# Substitutions in a minibinder against a Rap1a domain protein

The target is a Rap1a immunity protein domain-containing protein from Rhodobacterales, possibly one domain of it. Its binding site is mostly helical, with nonpolar side chains bordered by polar ones. The binder is a helical protein of 94 residues.

Target sequence: MSAICAIYPQESAAEGFTGSEFTEWSEAGQNNYIETSVTMAGMVFSQTHPSVATCINYWYFASASGDSEVKMIRDTVEQYNTAHPSGVILAVILRECPLDS

Starting binder sequence: DEEDPAELARFFARMGERLKEAESEEEIEEIFDEIMEEIEENPSSRRYFNKVLMEIASSLSLSQLRFAIRHYLRHKPPEQRQQAEDFLDLILAL

Co-folded model of the target and the binder:
């Protein structure tokens, strides 16, 4: 049982958006949402957990394109496709950039 | 007319400084409009903006941060906005 599953248990597929629905979006739409999510996390964490925001900057913005980071996140959302993609994205961020770092 | 990385970096650094100095929602909206025009002409430049936005966020008041996030999301497709608000709720719960 992975830490990602333990952090974000499935609430209700009938009442929530899931990774299965997310993967039906165009790849460009998925990429844009992931970029938006990571950027918002960095903005909020810069005020609440500055070390996490610094880590996000090193990890996610290390390359000019971000293609490999975005693809890894898309693949993870697809792997955990009964969960809300926001929860999976946050879990990936916190795996790469733990709160105690 | 292609992007010059140094020129793009300077453009978005200037936009970031303007965002830090903005005192009203209207000023923030005007700055975002200029940024979105640049991104429409050169979509690859979006990462420069996102990086700058994250870098200046620590300099913003909580109120300014809320306005900046609102305008950032306003320029996203409507189908993404609810999901982005769900994501924001998760981050804030930490």
């Amino acid at each position: 049982m992975s830490a990602i599953c333990a952090i974000y248990p499935q609430e209700s597929a009938a009442e929530g958006f899931t990774g299965s629905e997310f993967t039906e979006w165009s790849e460009a739409g998925q990429n844009n949402y992931i970029e938006t999510s990571v950027t918002m996390a960095g903005m909020v964490f810069s005020q609440t957990h500055p070390s996490v925001a610094t880590c996000i900057n090193y990890w996610y913005f290390a390359s000019a394109s971000g293609d490999s980071e975005v693809k890894m996140i898309r693949d993870t959302v697809e792997q955990y496709n009964t969960a809300h993609p926001s929860g999976v994205i946050l879990a990936v961020i916190l795996r790469e950039c733990p709160l105690d770092s | 007319d292609e992007e010059d990385p140094a020129e793009l970096a300077r453009f978005f650094a200037r936009m970031g400084e303007r965002l830090k100095e903005a005192e009203s929602e209207e000023e923030i909206e005007e700055i975002f409009d200029e940024i979105m025009e640049e991104i429409e002409e050169n979509p690859s430049s979006r990462r420069y903006f996102n990086k700058v936005l994250m870098e200046i966020a620590s300099s913003l008041s909580l109120s300014q941060l809320r306005f900046a996030i609102r305008h950032y999301l306003r320029h996203k497709p409507p189908e993404q906005r609810q999901q982005a608000e769900d994501f924001l709720d998760l981050i804030l719960a930490l």

All structures and effects come from comparing computed predictions, not from measurement. Each candidate makes substitutions in the working design, the best binder so far.

## Leu53→Ile, Ile69→Phe and Leu73→Gln

Binder Leu53 in helix 3 and Ile69 in helix 4 both touch target Met43, while binder Leu73 rests on target Met40. When these substitutions are introduced, the predicted complex is far weaker. No reliable binding arrangement emerges, so contacts cannot explain the loss, and the starting design stays.

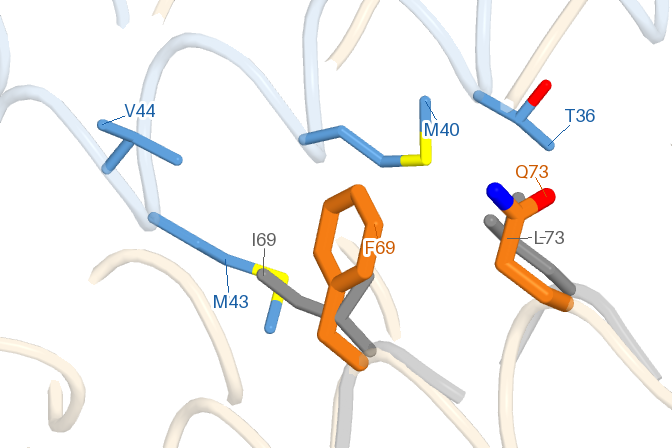
Ile69→Phe and Leu73→Gln near target Met40 and Met43, with old side chains gray, new ones orange and target residues blue. The close-ups each come from a single predicted structure, whose polar contacts are dashed; the text follows the consensus of the predictions, so the two can differ.

## Met54→Phe and Gln83→Ala

Binder Met54 in helix 3 touches target Gly42, Ile56, Asn57 and Phe61. Binder Gln83 in helix 5 lies against target Phe17 and Tyr33 and hydrogen-bonds to His84. If both substitutions are made, binding is likely to be poorer.

The phenylalanine gains target Met43 and Ala53 but loses Ile56, and the alanine lacks the His84 bond. Either change could be responsible, and the pair is set aside.

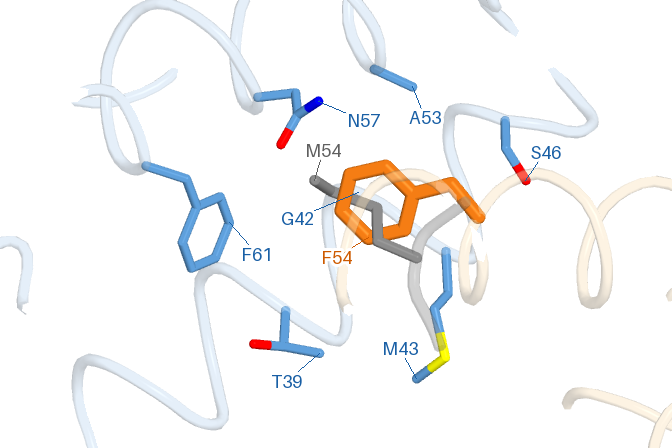
Met54→Phe among target Gly42, Met43, Asn57 and Phe61.

## Lys76→Gln and Leu94→Ala

Binder Lys76, in a loop, hydrogen-bonds to target Asn32 and Thr36, and the binder's terminal Leu94 touches target Phe45 and Leu90. On this prediction, the pair would leave binding about the same.

Glutamine keeps both bonds, suggesting that they need no positive charge, and alanine still reaches target Phe45. The working design is unchanged.

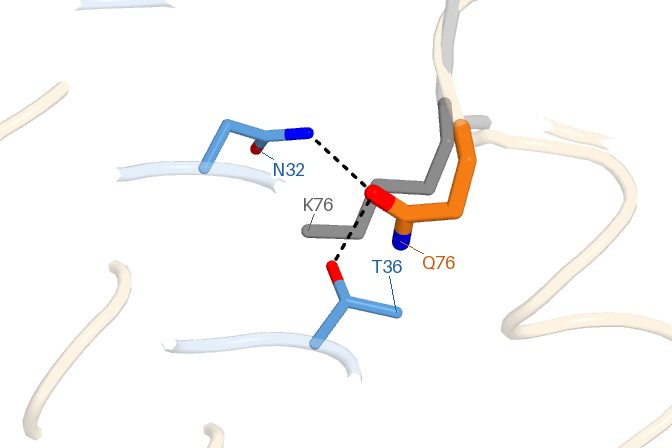
Lys76→Gln beside target Asn32 and Thr36.

## Ile91→Val

Binder Ile91 in helix 5 sits against target Ala41, Val44 and Phe45. When valine is introduced, the modelled complex is tighter.

Valine keeps these partners and adds target Leu90, while binder Phe87 now reaches target Ile93. Removing one carbon may let the helix settle more closely against this nonpolar surface. Val91 joins the working design.

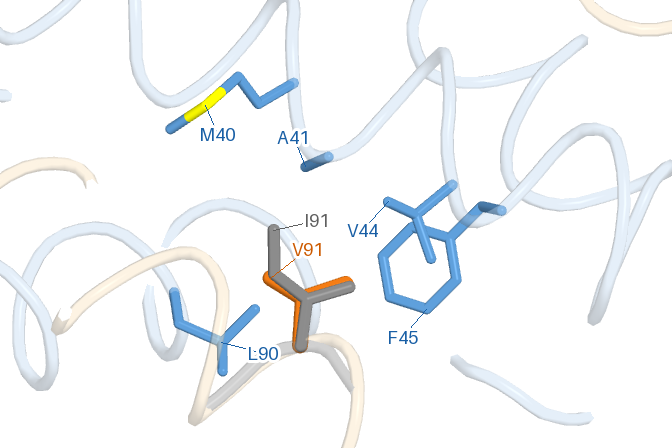
Ile91→Val among target Ala41, Val44, Phe45 and Leu90.

## Phe87→His

Binder Phe87 in helix 5 occupies a pocket formed by target Ser37, Met40, Ala41, Ser86, Ile89, Leu90 and Ile93. If it becomes histidine, binding is likely to be much poorer.

Histidine hydrogen-bonds to the backbone of target Ser37 and Ser86 but loses Ala41 and Ile93. The new bonds probably cannot repay the cost of burying a smaller, polar ring in a largely nonpolar pocket. Phenylalanine stays.

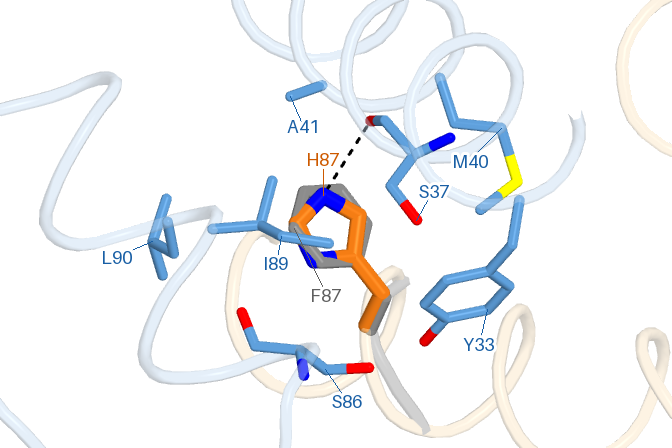
Phe87→His among target Ser37, Met40, Ala41 and Ser86.

## Arg47→Leu, Gln83→Phe and Leu94→Gln

Binder Arg47 in helix 3 hydrogen-bonds to the backbone of target Tyr60, Ser63 and Ala64. Binder Gln83 touches target Phe17 and Tyr33, and binder Leu94 meets target Phe45, Leu90 and Leu99. On this prediction, the three substitutions would make binding far weaker.

Leucine cannot make arginine's bonds, and the new glutamine loses target Leu99, although the phenylalanine adds target Trp25. The losses may outweigh that gain, but no single cause is isolated. None is kept.

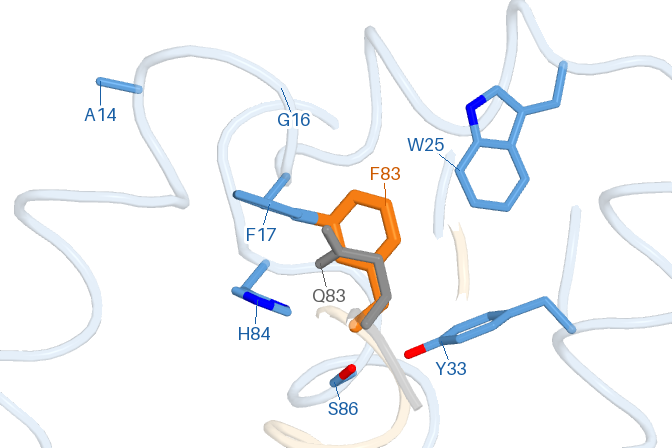
Gln83→Phe near target Phe17, Trp25 and Tyr33.

## Ser58→Leu

Binder Ser58 in helix 3 only grazes target Ser46 and Gln47. When leucine is introduced, the predicted complex is weaker.

Leucine contacts target Ser46 and Pro50, but its nonpolar bulk may suit this partly polar edge poorly. Serine is retained.

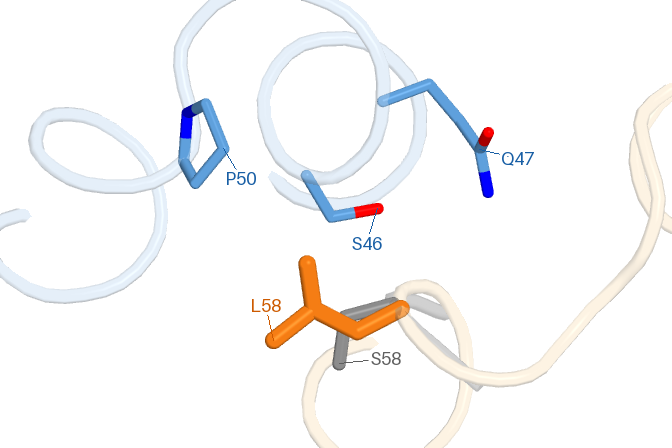
Ser58→Leu beside target Ser46, Gln47 and Pro50.

## Leu53→Phe and Phe87→Asn

Binder Leu53 touches target Thr39 and Met43, and binder Phe87 fills its pocket. If both substitutions are made, binding is expected to be much poorer.

The binder cannot be placed with confidence, and the pair is dropped. A small polar residue in the pocket is a plausible cause, as with histidine, though the larger side chain at binder position 53 may contribute.

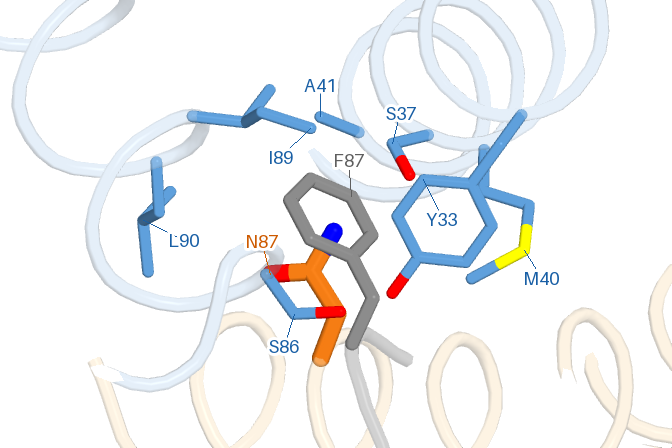
Phe87→Asn with target Ser37, Met40, Ile89 and Leu90.

## Phe87→Met

Here binder Phe87, whose pocket includes target Met40, Ala41 and Ile93, gives way to a flexible nonpolar chain. On this prediction, methionine would make binding far weaker.

All three of those contacts disappear. Hydrophobicity alone seems insufficient, and the pocket probably needs the breadth of the phenyl ring, which is kept.

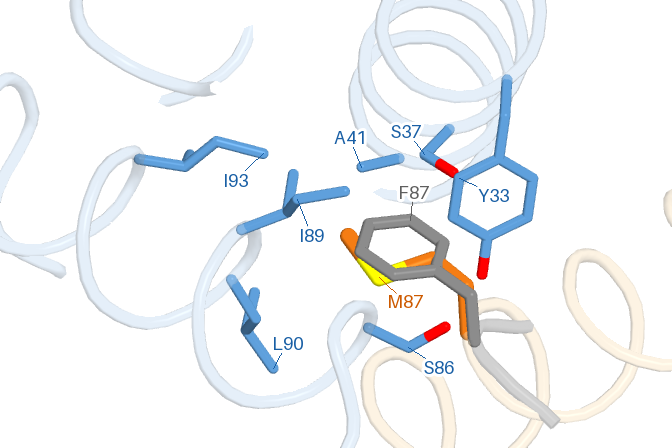
Phe87→Met among target Ser37, Ala41, Ile89 and Ile93.

## Arg46→Leu and Glu55→Lys

In helix 3, binder Arg46 brushes target Asn32, and binder Glu55 brushes target Asn57. When both substitutions are introduced, the computed complex is weaker.

Leucine makes only glancing contact, lysine has no steady partner, and binder Phe87 loses target Met40. Removing a positive charge near target Glu35 may matter, but the contacts give no clear answer. The working design stands.

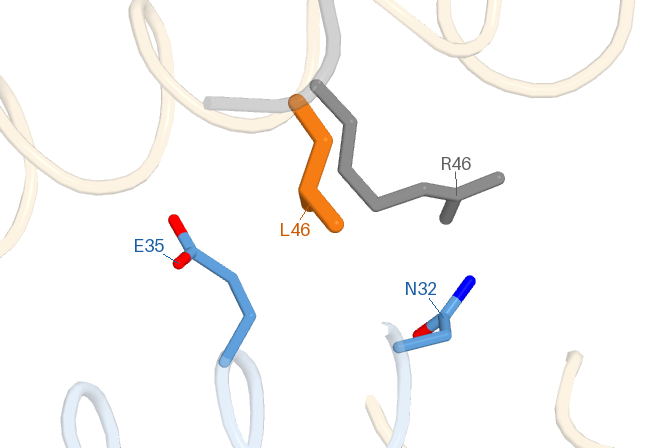
Arg46→Leu near target Asn32 and Glu35.

## Leu73→Lys, Gln83→Ile and Leu90→Phe

Binder Leu73 touches target Met40, binder Gln83 meets target Phe17 and Tyr33, and binder Leu90 in helix 5 rests on target Ser86. If all three are replaced, binding is likely to be much poorer.

No dependable structure of the complex results, and the candidate is discarded. Both polar replacements of binder Leu73 accompany large losses, hinting at a nonpolar preference, although neither is made alone.

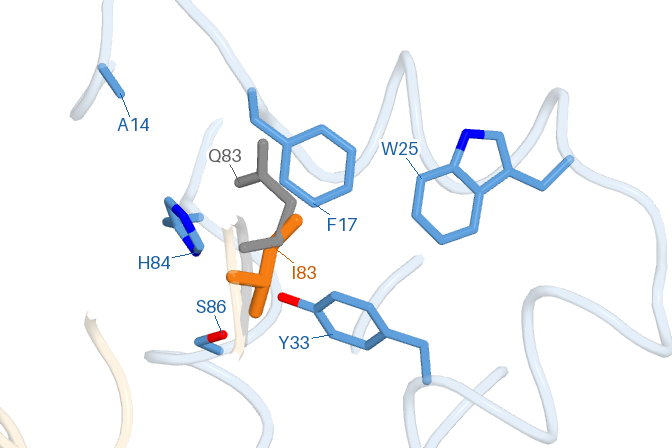
Gln83→Ile with target Phe17, Tyr33 and His84.

## Gln64→Lys and Asp86→Tyr

Binder Gln64 in helix 4 has no steady target contact, while binder Asp86 in helix 5 touches and hydrogen-bonds to target His84. On this prediction, the pair would make binding stronger.

Tyrosine gives up the bond but lies against both target His84 and Ser86. Its broad ring is the likelier contributor, since the lysine finds no lasting partner, though an effect of charge remains possible. Both enter the working design.

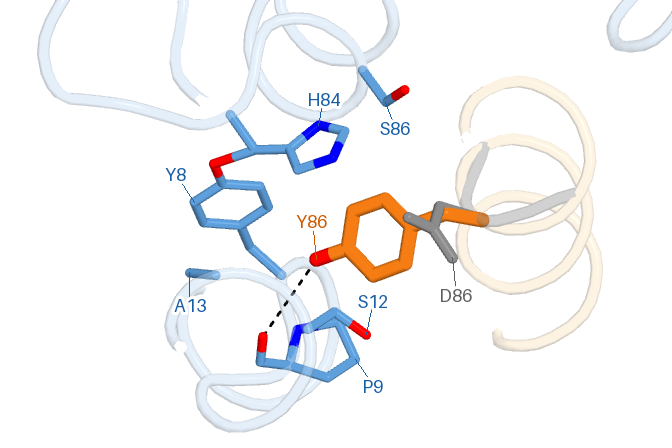
Asp86→Tyr beside target His84 and Ser86.

## Gln83→Tyr, Phe87→Thr and Leu90→Met

Along helix 5, binder Gln83 touches target Phe17, Tyr33 and His84, binder Phe87 fills the pocket, and binder Leu90 meets target Ser86. When these substitutions are introduced, the predicted complex is far weaker.

Tyrosine trades target His84 for Trp25, and methionine adds target Gly87 and Leu90. Threonine reaches only target Ser37 and Ser86, so the vacated pocket is the most plausible cause. None is carried forward.

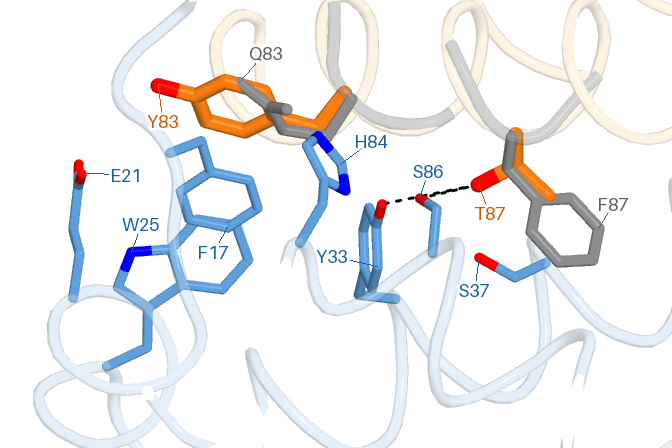
Phe87→Thr and Gln83→Tyr near target Phe17, Tyr33, Ser37 and Ser86.

## Arg46→Lys and Ile69→Met

In the working design, binder Arg46 now forms a salt bridge with target Glu35, and binder Ile69 touches target Met43. If both substitutions are made, binding is likely to be much poorer.

Lysine keeps the charge but loses the bridge. Methionine adds target Val44, while binder Leu53 loses target Thr39. Lysine's shorter reach or disturbed packing could explain the result, and both original residues stay.

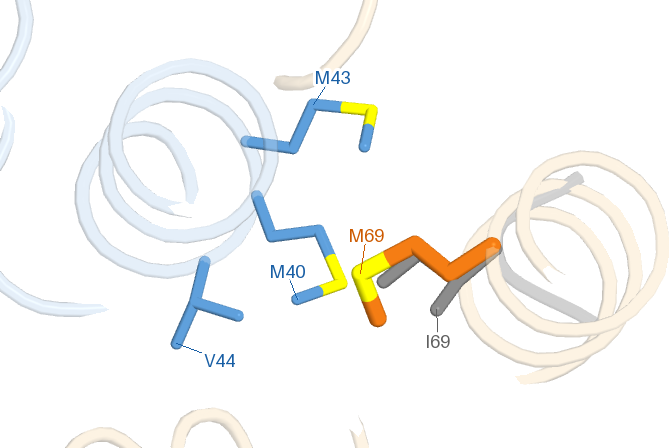
Ile69→Met beside target Met40, Met43 and Val44.

## Phe49→Leu, Met54→Phe and Glu55→Lys

In helix 3, binder Phe49 has no steady target contact, and binder Glu55 grazes target Asn57. Binder Met54 touches target Val38, Thr39, Gly42, Ile56, Asn57 and Phe61. On this prediction, the three substitutions would make binding stronger.

Binder Phe54 exchanges target Val38 for Met43 and gains a backbone hydrogen bond with target Ser46. Neither the leucine nor the lysine engages the target steadily. Elsewhere, binder Phe32 reaches target Met43, and binder Arg47 loses its earlier bonds to the target backbone.

The ring may improve packing around target Met43. However, Met54→Phe and Glu55→Lys each appear in an earlier, poorer candidate, so the accompanying residues seem to matter. All three join the working design.

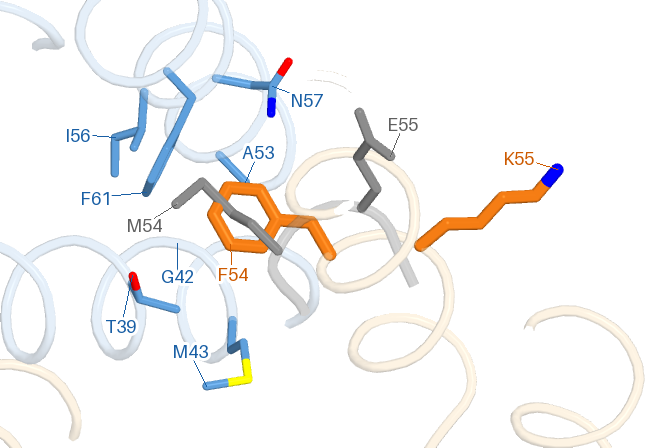
Met54→Phe and Glu55→Lys near target Met43, Ile56, Asn57 and Phe61.

## Phe54→Met and Glu79→Asp

Binder Phe54 covers the patch just described, and binder Glu79 in helix 5 skims target Trp25. When both substitutions are introduced, the modelled complex is weaker.

Methionine retains only target Gly42, Ile56 and Phe61, while aspartate remains as peripheral as glutamate. This suggests that the ring helps in this setting, without isolating its effect. Neither substitution is kept.

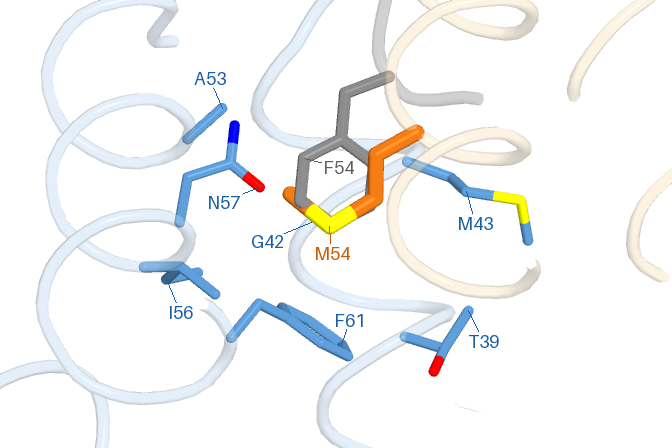
Phe54→Met among target Gly42, Met43, Ile56 and Phe61.

## The final design and the target's preferences

The best design carries Phe49→Leu, Met54→Phe, Glu55→Lys, Gln64→Lys, Asp86→Tyr and Ile91→Val. It is predicted to bind far better than the starting design, with a confidently modelled interface.

Final binder sequence: DEEDPAELARFFARMGERLKEAESEEEIEEIFDEIMEEIEENPSSRRYLNKVLFKIASSLSLSKLRFAIRHYLRHKPPEQRQQAEYFLDLVLAL

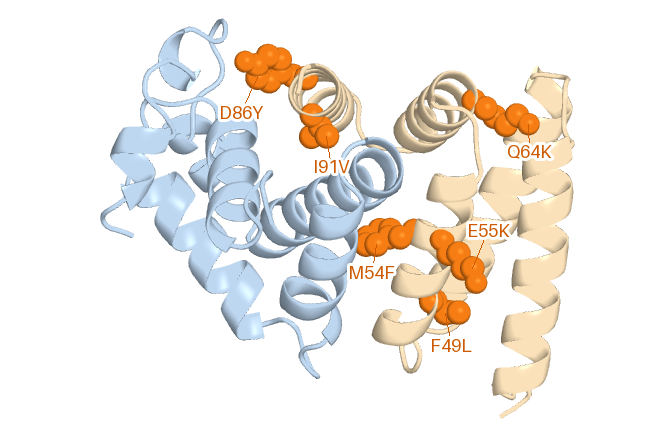
The final complex, with the target pale blue, the binder pale orange and side chains that differ from the start as orange spheres.

The predictions most clearly favor phenylalanine at binder position 87, in the pocket lined by target Met40, Ala41, Ile89, Leu90 and Ile93. One helical turn away, at binder position 91, they prefer valine to isoleucine. Both conclusions rest on single substitutions.

Grouped substitutions give more tentative support to binder Tyr86 against target His84, and to binder Phe54 between target Met43 and Phe61. They also favor keeping aliphatic binder Leu53, Ile69 and Leu73 over target Met40 and Met43. At the margins, they favor binder Arg46 opposite target Glu35 and binder Gln83 beside target Tyr33, while binder position 76 appears to accept either lysine or glutamine as a hydrogen-bond donor.

The predictions argue against polar or flexible side chains at binder position 87, leucine's bulk at 58 and, less certainly, polar residues at 73. Across this site, they favor a close nonpolar fit, even where an alternative offers extra hydrogen bonds.